Scientist: The target is an amidohydrolase from Planctomycetota, possibly just one domain of it, and the binder is a nanobody. Both are numbered straight along the chain shown, so these are not standard antibody numbers.
Target: MTITEKMAEVDDLLTHVWMVRTFLKHSEEAEEDEDLQKVHRMLYDYMHTLGVFWDKRDAEGYIGQASRKWHRLRNAKDQFVELQPEISTHMNFQMARRSLEQAVDKIGRLLGTVS
Starting nanobody: QVQLQESGGGVVGPGGSLRLACAFSGRTFSDYAIAWFRQTPGEERDFVAAISPRGTLQSYGDFVEGRFTITRDNAKNTVNLQMNFLKPEDTADYYCAAFTMYLGSEDDPYWGQGTQVTVSS

Predicted structure:
């Protein structure tokens, strides 16, 4: 897999993460829960810094930044996994949790991070 | 300006099939993840399915139970939802929505107008 193909695949998965972030940000639950607000802000912050590298088609810069900050993305996922059953048992929140777990796990494997 | 148009809804008997389409225009389609939601009057929109921009990840709501398949064709700027073994409880308005994370993009997803699916009751 070339570095350019890796960037494209990570970016593909991060757009799925963005869908989860957008759901959380617009939820009524997030208006009332500071921990949930922190989660969707952490997701935004991780993805926001990659846009510059994407716009320049700088695959090495993109993968380097994604790898350097990956623990922040994992931490956001871990926090949401803990929060989700306390916040809502509604199917949309359960799906958001599973989608985030799947996407972050795949990103971690592509970046060569195991934990 | 992104525009989404759903089609393929209709009336079908229990156990039947329908294929919904979501047509995308106005921006670069391959930059967007697409999701399907459904809604009955007086209720919240329920997640049905989603597909990442390149299709490397698909997600489904638990009620789908393997009956629906989401696919995308980036050459035609469309996403399809193949719905098989339809049940009366699948009766709803079905909406597609588009999501992107590019710098300067709006926080809100783009929504289509919806297409009605009715399974005979």
């Amino acid at each position: 897999m070339t570095i350019t193909e890796k960037m494209a695949e990570v970016d593909d998965l991060l757009t799925h993460v963005w869908m989860v972030r957008t759901f959380l940000k617009h939820s009524e639950e997030a208006e009332e829960d500071e921990d949930l607000q922190k989660v969707h802000r952490m997701l935004y912050d991780y993805m926001h810094t990659l846009g510059v590298f994407w716009d320049k088609r700088d695959a090495e810069g993109y993968i380097g930044q994604a790898s350097r900050k990956w623990h922040r993305l994992r931490n956001a996922k871990d926090q949401f996994v803990e929060l989700q059953p306390e916040i809502s048992t509604h199917m949309n929140f359960q799906m958001a949790r599973r989608s985030l777990e799947q996407a972050v796990d795949k990103i971690g494997r592509l970046l060569g991070t195991v934990s | 300006q992104v525009q989404l148009q759903e089609s393929g809804g209709g009336v079908v008997g229990p156990g039947g099939s329908l294929r919904l389409a979501c047509a995308f225009s106005g921006r670069t389609f391959s930059d967007y993840a697409i999701a399907w939601f459904r809604q009955t009057p007086g209720e919240e929109r329920d997640f049905v399915a989603a597909i990442s921009p390149r299709g490397t990840l698909q997600s489904y709501g638990d009620f789908v139970e393997g009956r629906f398949t989401i696919t995308r064709d980036n050459a035609k700027n469309t996403v399809n939802l193949q719905m098989n073994f339809l049940k009366p409880e699948d009766t709803a308005d079905y909406y597609c929505a588009a999501f992107t994370m590019y710098l300067g993009s709006e926080d809100d997803p783009y929504w289509g107008q919806g297409t009605q699916v009715t399974v005979s009751s």
Where does the nanobody sit?

Colleague: Against a mostly helical surface. One stretch of the target carries acidic Glu9, Asp11 and Asp12, then Leu13, Leu14, Thr15, His16, Trp18 and Met19. Beside it lie basic Arg21 and Lys25, Trp54, and a further helix with Met91, Met95, Arg98 and Ala103. The nanobody covers this with its second and third CDR loops, helped by framework residues such as Arg45 and Phe47. All of this, the structures and the outcomes alike, is what a structure prediction model expects, not a measurement, and real binding may differ.

Scientist: The starting design is our first reference. Round one puts asparagine in place of Ala50, a small CDR2 residue resting on target Met19. What happens?

Colleague: Predicted affinity decreases sharply, so the reference stays. Asn50 still reaches Met19 and adds His16, but nearby contacts suffer: binder Ser59 loses its hydrogen bond to His16, and Met101 loses Thr15. Probably a larger, polar side chain is a poor fit where a small one sat against a greasy methionine.

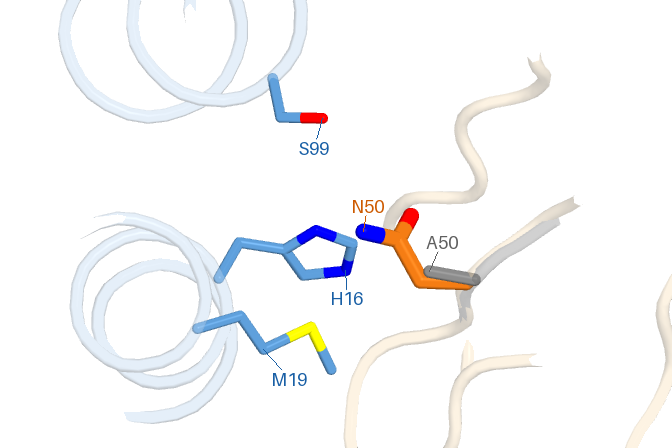
Asparagine in place of Ala50 (orange, with the old side chain in gray), near target His16, Met19 and Ser99 in blue. The close-ups each come from a single predicted structure, whose polar contacts are dashed; the text follows the consensus of the predictions, so the two can differ.

Scientist: The next round places arginine at Tyr102 in CDR3. The tyrosine stacks against target Trp54 and hydrogen-bonds to it.

Colleague: The variant is far superior by the score and becomes the new reference. Arg102 keeps the contact with Trp54 and forms a salt bridge with target Asp11. The likely gain is charge: a positive side chain suits this acidic patch in a way tyrosine cannot.

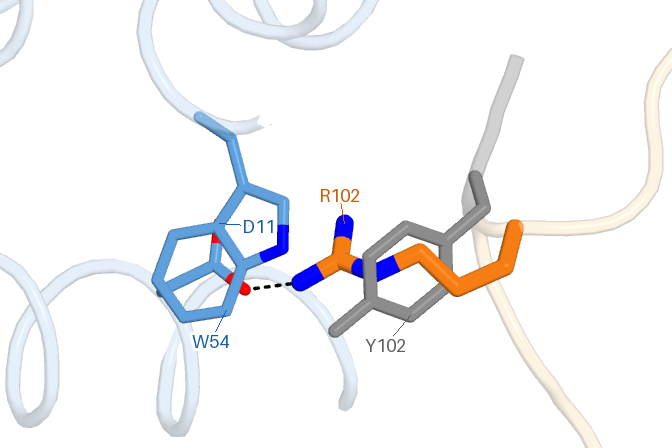
Arginine in place of Tyr102, with target Asp11 and Trp54.

Scientist: With Arg102 in place, three changes arrive together: glutamate for Ser52, asparagine for Phe99 and lysine for Thr100. Ser52 hydrogen-bonds to target Asp12, Phe99 covers Met19 and Thr22, and the backbone of Thr100 bonds to Trp18.

Colleague: This one scores far below the reference, which is kept. The whole nanobody shifts to a different pose. Glu52 now lies by Thr15 and Trp18, Asn99 has no lasting contact, and Lys100 pairs with target Asp55. Losing the aromatic ring at 99 and adding a negative charge near acidic residues could both hurt, but the round can't separate the three.

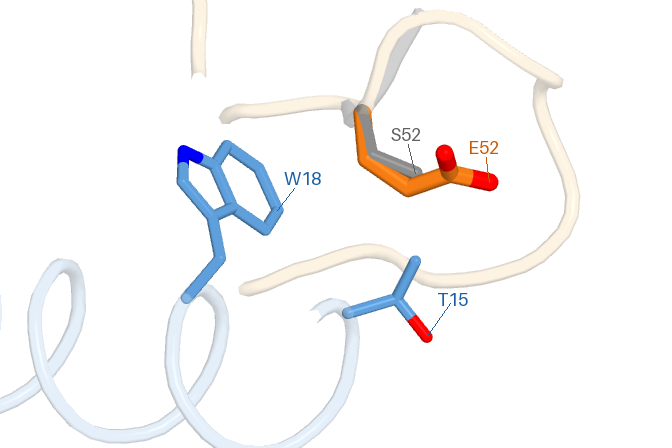
Glutamate in place of Ser52, with the old binder laid onto the new pose and target Thr15 and Trp18 drawn.

Scientist: What about Thr100 alone, changed to valine? The threonine's backbone holds Trp18.

Colleague: It is predicted to bind worse, though not drastically, and the reference stands. The backbone bond to Trp18 survives, while binder Asp107 loses some of its contact with target Lys25. Valine is close to threonine in size but lacks the hydroxyl, so polarity may matter here; the contacts don't show how.

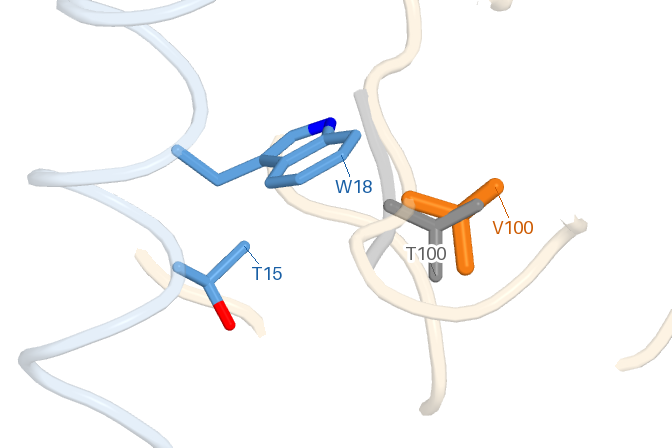
Valine in place of Thr100, with target Thr15 and Trp18.

Scientist: Another triple: serine for Ala33, asparagine for Ile51, tryptophan for Asp107. Ala33 rests on Met19, Ile51 only grazes His16, and Asp107 makes salt bridges with Arg21 and Lys25.

Colleague: Predicted affinity falls a long way, and nothing is carried forward. Ser33 moves from Met19 to Thr15, Asn51 still just grazes His16, and Trp107 has only weak contact with Thr22, Lys25 and His26. Tryptophan is bulky and cannot replace the salt bridges, yet the blame can't be assigned to any one change.

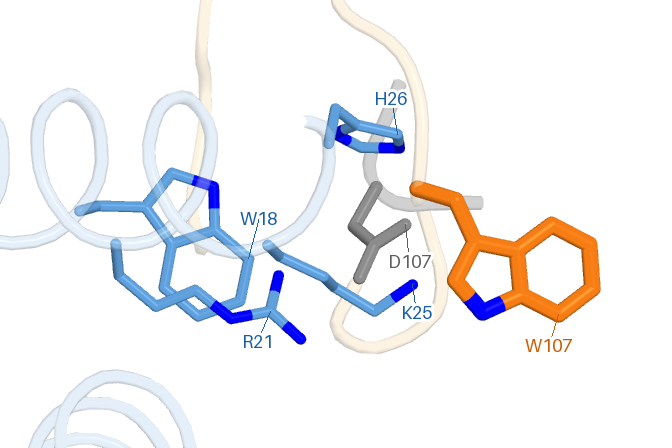
Tryptophan in place of Asp107, with target Trp18, Arg21, Lys25 and His26.

Scientist: Now a single small change in CDR2, alanine for Gly55, which sits at the margin of Asp12.

Colleague: No real difference in predicted binding, so the reference remains. Ala55 stays at that same margin. One extra methyl group with little to touch would be expected to change little.

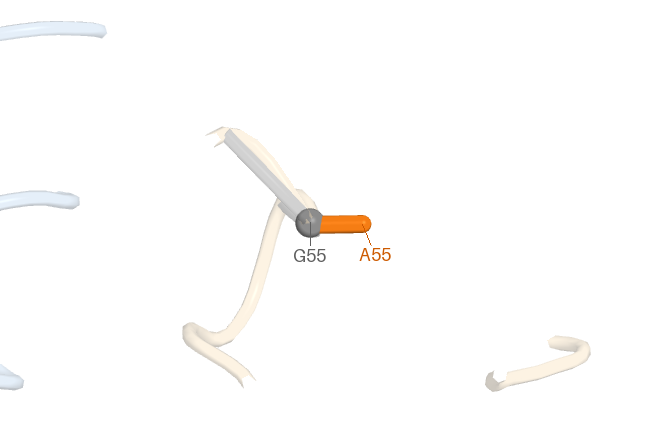
Alanine in place of Gly55, with no target residue close enough to be drawn.

Scientist: Next to it is Arg54, which lies over target Ala8 and Asp12 and also bonds to Asp12 through its backbone. This round makes it serine.

Colleague: The serine version is inferior by the score, and Arg54 is retained. Ser54 bonds to Asp12 through both backbone and side chain, but no longer covers Ala8, and the neighboring Thr56 loses its backbone bond to Asp12. Serine is probably too short to replace the arginine's reach across the surface.

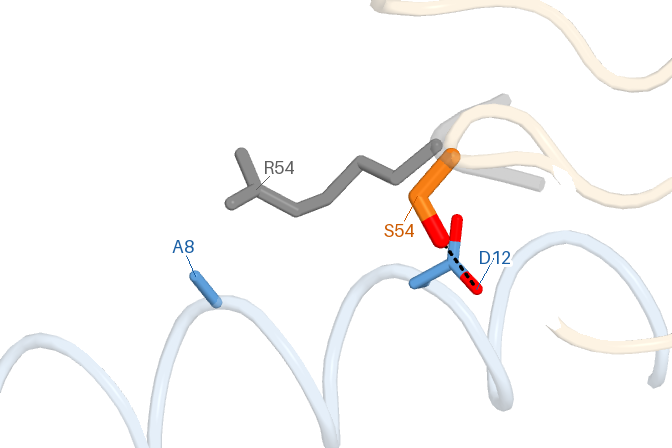
Serine in place of Arg54, with target Ala8 and Asp12.

Scientist: Three at once again: histidine for Ala33, arginine for Thr56, isoleucine for Arg102. The old residues touch Met19, hydrogen-bond to Asp12, and bridge to Asp11 beside Trp54, respectively.

Colleague: Much worse by prediction, and the reference holds. The model doesn't settle on a reliable arrangement, so there are no new contacts worth reading. Isoleucine does remove the positive charge that pairs with Asp11, which may contribute, but the other two changes could matter as much.

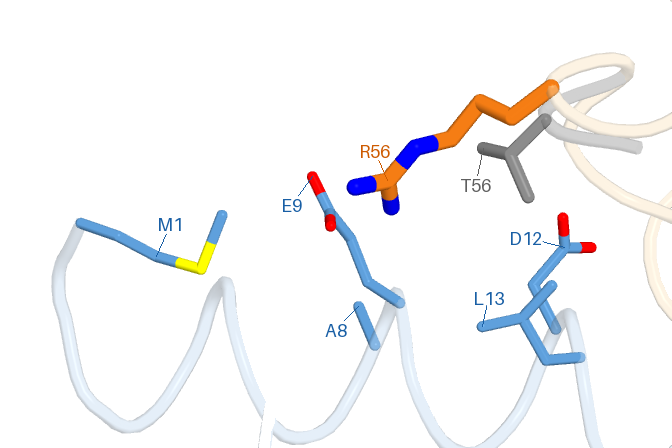
Arginine in place of Thr56, laid onto the earlier design's pose, with target Met1, Ala8, Glu9, Asp12 and Leu13.

Scientist: Serine for Arg54 returns, now joined by tryptophan for Leu57 and threonine for Arg102. Leu57 nestles among Leu13, His16, Gln102, Ala103 and Lys106 of the target.

Colleague: The combination scores far below the reference and is dropped. Trp57 keeps most of that neighborhood but loses Ala103, and Thr102 has no steady partner, so the bridge to Asp11 is gone. Ser54 alone already lowers the prediction, though less. The missing charge at 102 is a plausible further cause, with tryptophan's share unknown.

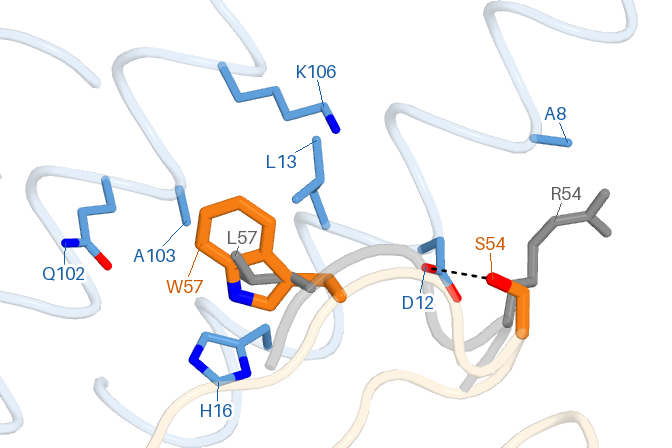
Tryptophan in place of Leu57 and serine in place of Arg54, with target Ala8, Asp12, Leu13, His16, Gln102, Ala103 and Lys106.

Scientist: Asp107 gets its own test, as serine. Does it need those salt bridges with Arg21 and Lys25?

Colleague: Apparently not much: the predicted affinity is essentially unchanged, and the reference keeps its aspartate. Ser107 makes no lasting contact, while nearby Ser105 picks up target Tyr44. Salt bridges at an exposed edge can be worth little, which may be the case here.

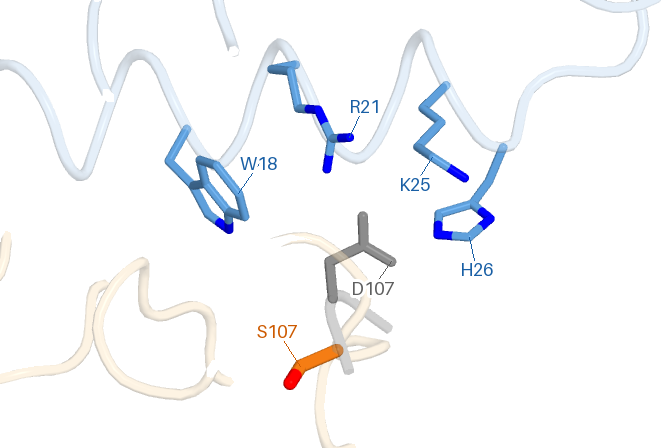
Serine in place of Asp107, with target Trp18, Arg21, Lys25 and His26.

Scientist: Back to Arg54, this time as leucine, which has length but no charge.

Colleague: It comes out level with the reference, which is left as it is. Leu54 still covers Ala8 and Asp12 and keeps the backbone bond to Asp12. Set beside the serine result, this suggests that side-chain bulk matters more here than positive charge.

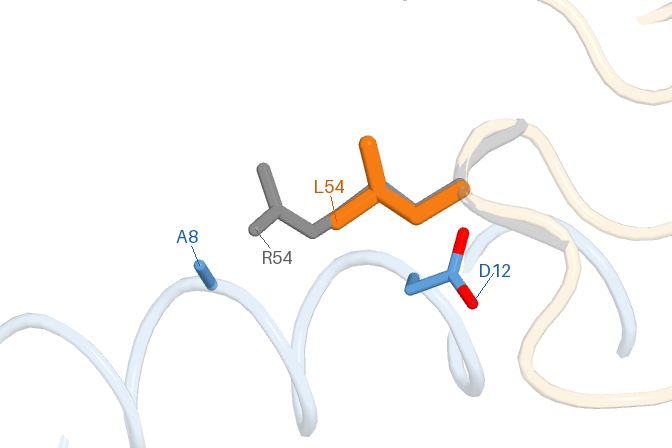
Leucine in place of Arg54, with target Ala8 and Asp12.

Scientist: And Ile51 alone, changed to serine? It only skims His16.

Colleague: The prediction hardly moves, and Ile51 stays in the reference. Ser51 skims His16 in the same way, while Thr56 gains contact with Leu13. A residue with so little contact probably has little to lose.

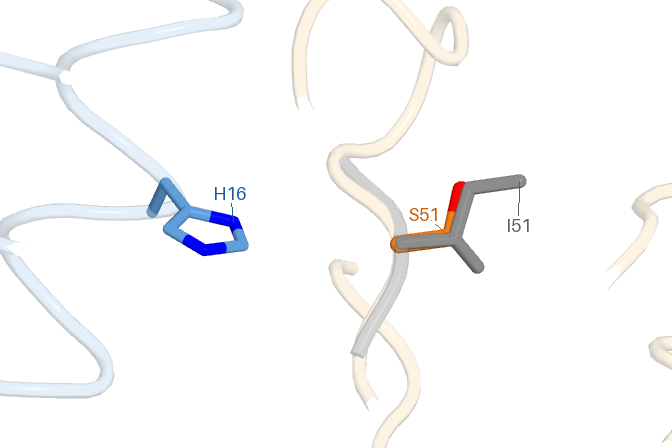
Serine in place of Ile51, with target His16.

Scientist: This round combines glutamine for Pro53, alanine for Gly55 and leucine for Pro109. Pro53 rests on Thr15, and Pro109 on Thr22.

Colleague: Predicted binding is far weaker, so all three are set aside. Gln53 gains hydrogen bonds to Asp12 and Thr15, and Leu109 adds His26, yet Leu57 loses Ala103 and Lys106. Ala55 was neutral alone, so suspicion falls on the two lost prolines, perhaps because flexible side chains replace rigid ones. Which matters more is unresolved.

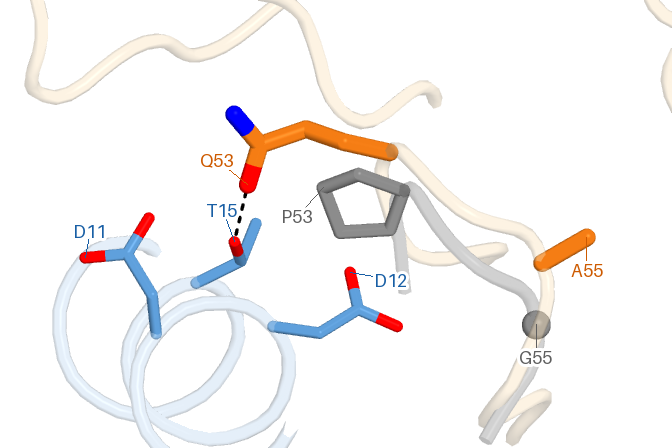
Glutamine in place of Pro53 and alanine in place of Gly55, with target Asp11, Asp12 and Thr15.

Scientist: Then Pro53 by itself, as aspartate?

Colleague: That too is predicted to bind much worse, and the proline remains. Asp53 gains a backbone bond to Asp12 but sits near Asp11, negative beside negative. Leu57 again loses Ala103 and Lys106, and Ser59 loses His16. Like-charge repulsion is the simplest reading.

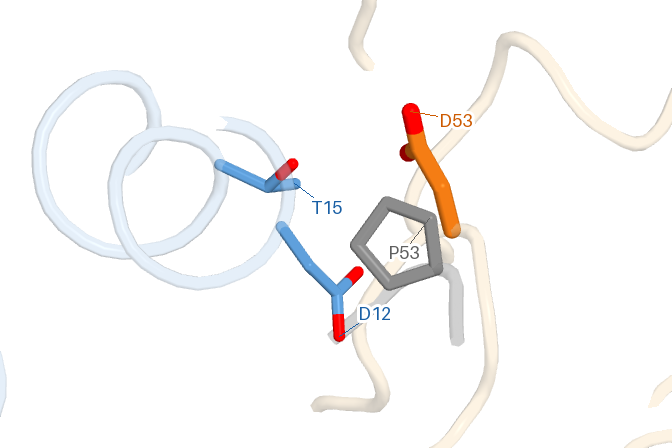
Aspartate in place of Pro53, with target Asp12 and Thr15.

Scientist: Three conservative changes now: threonine for Ser52, serine for Thr56, tyrosine for Phe99. Ser52 and Thr56 both bond to Asp12, and Phe99 covers Met19 and Thr22.

Colleague: The trio scores above the reference and replaces it. Thr52 keeps Asp12 and adds His16. Ser56 bonds to both Glu9 and Asp12, and its backbone to Asp12 and Lys106. Tyr99 covers the same two residues as before. Leu57 and Ser59 give up some contacts, so it is a trade. Small hydroxyl side chains seem to suit the acidic patch, but the gain belongs to the three together.

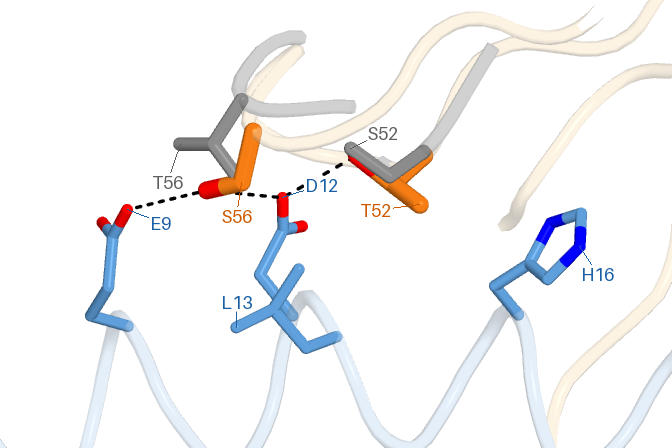
Serine in place of Thr56 and threonine in place of Ser52, with target Glu9, Asp12, Leu13 and His16.

Scientist: On that new reference, phenylalanine goes in for Leu103, which lies against target Gly51 and Val52.

Colleague: About equal by the score, so the reference is unchanged. Phe103 has no steady contact, and Asp62 loses its touch on Met95. The contacts alone would suggest a loss, and they don't explain why none is predicted.

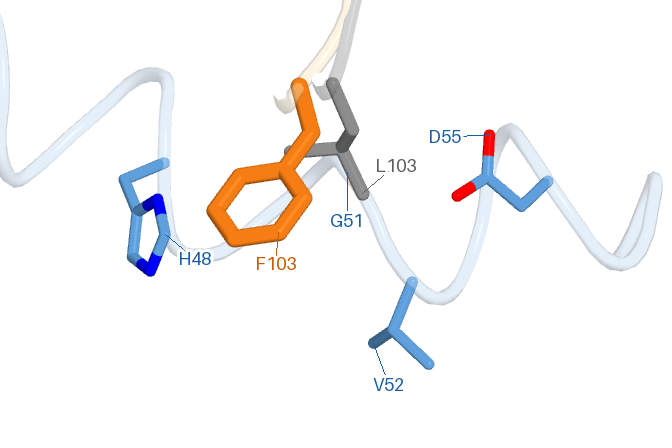
Phenylalanine in place of Leu103, with target His48, Gly51, Val52 and Asp55.

Scientist: Which design stands as the overall best?

Colleague: The one carrying Thr52, Ser56, Tyr99 and Arg102, predicted to bind far better than the starting nanobody.
Final design: QVQLQESGGGVVGPGGSLRLACAFSGRTFSDYAIAWFRQTPGEERDFVAAITPRGSLQSYGDFVEGRFTITRDNAKNTVNLQMNFLKPEDTADYYCAAYTMRLGSEDDPYWGQGTQVTVSS

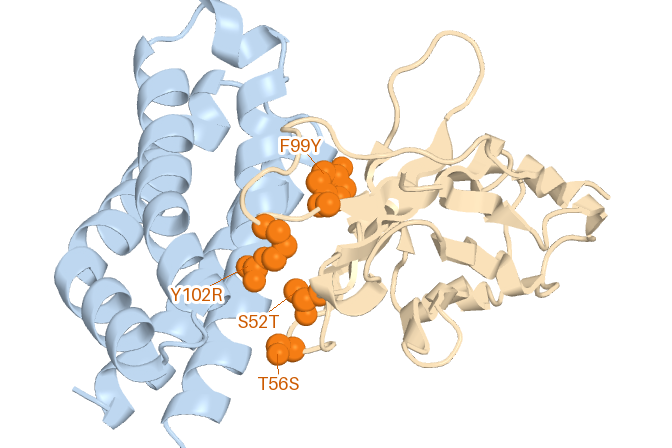
The whole final complex, target pale blue and binder pale orange, with the side chains that differ from the start as orange spheres.

Scientist: So what does this target want from a binder?

Colleague: The predictions favor a positive side chain at 102, where arginine meets Asp11 and Trp54; both rounds that removed it fell far, though alongside other changes. Facing Asp12, they favor small hydroxyl residues at 52 and 56, and an aromatic at 99 over Met19 and Thr22, with the doubt that these were only tested in groups. Position 54 wants length, charged or not, to cover Ala8. Position 50 favors small alanine over asparagine, 53 favors proline, and 100 prefers threonine to valine.

Scientist: And what should be avoided?

Colleague: Above all, negative charge beside the acidic patch: aspartate at 53 is the clear case, glutamate at 52 a suspected one. Contact counts also mislead. Asparagine at 50 gains a neighbor and is still predicted to bind much worse, while serine at 107 gives up two salt bridges at almost no predicted cost. Positions 51, 55, 103 and 107 each tolerate at least one substitution, so they look like freer places to vary, although tryptophan at 107 appeared only in a group that did badly.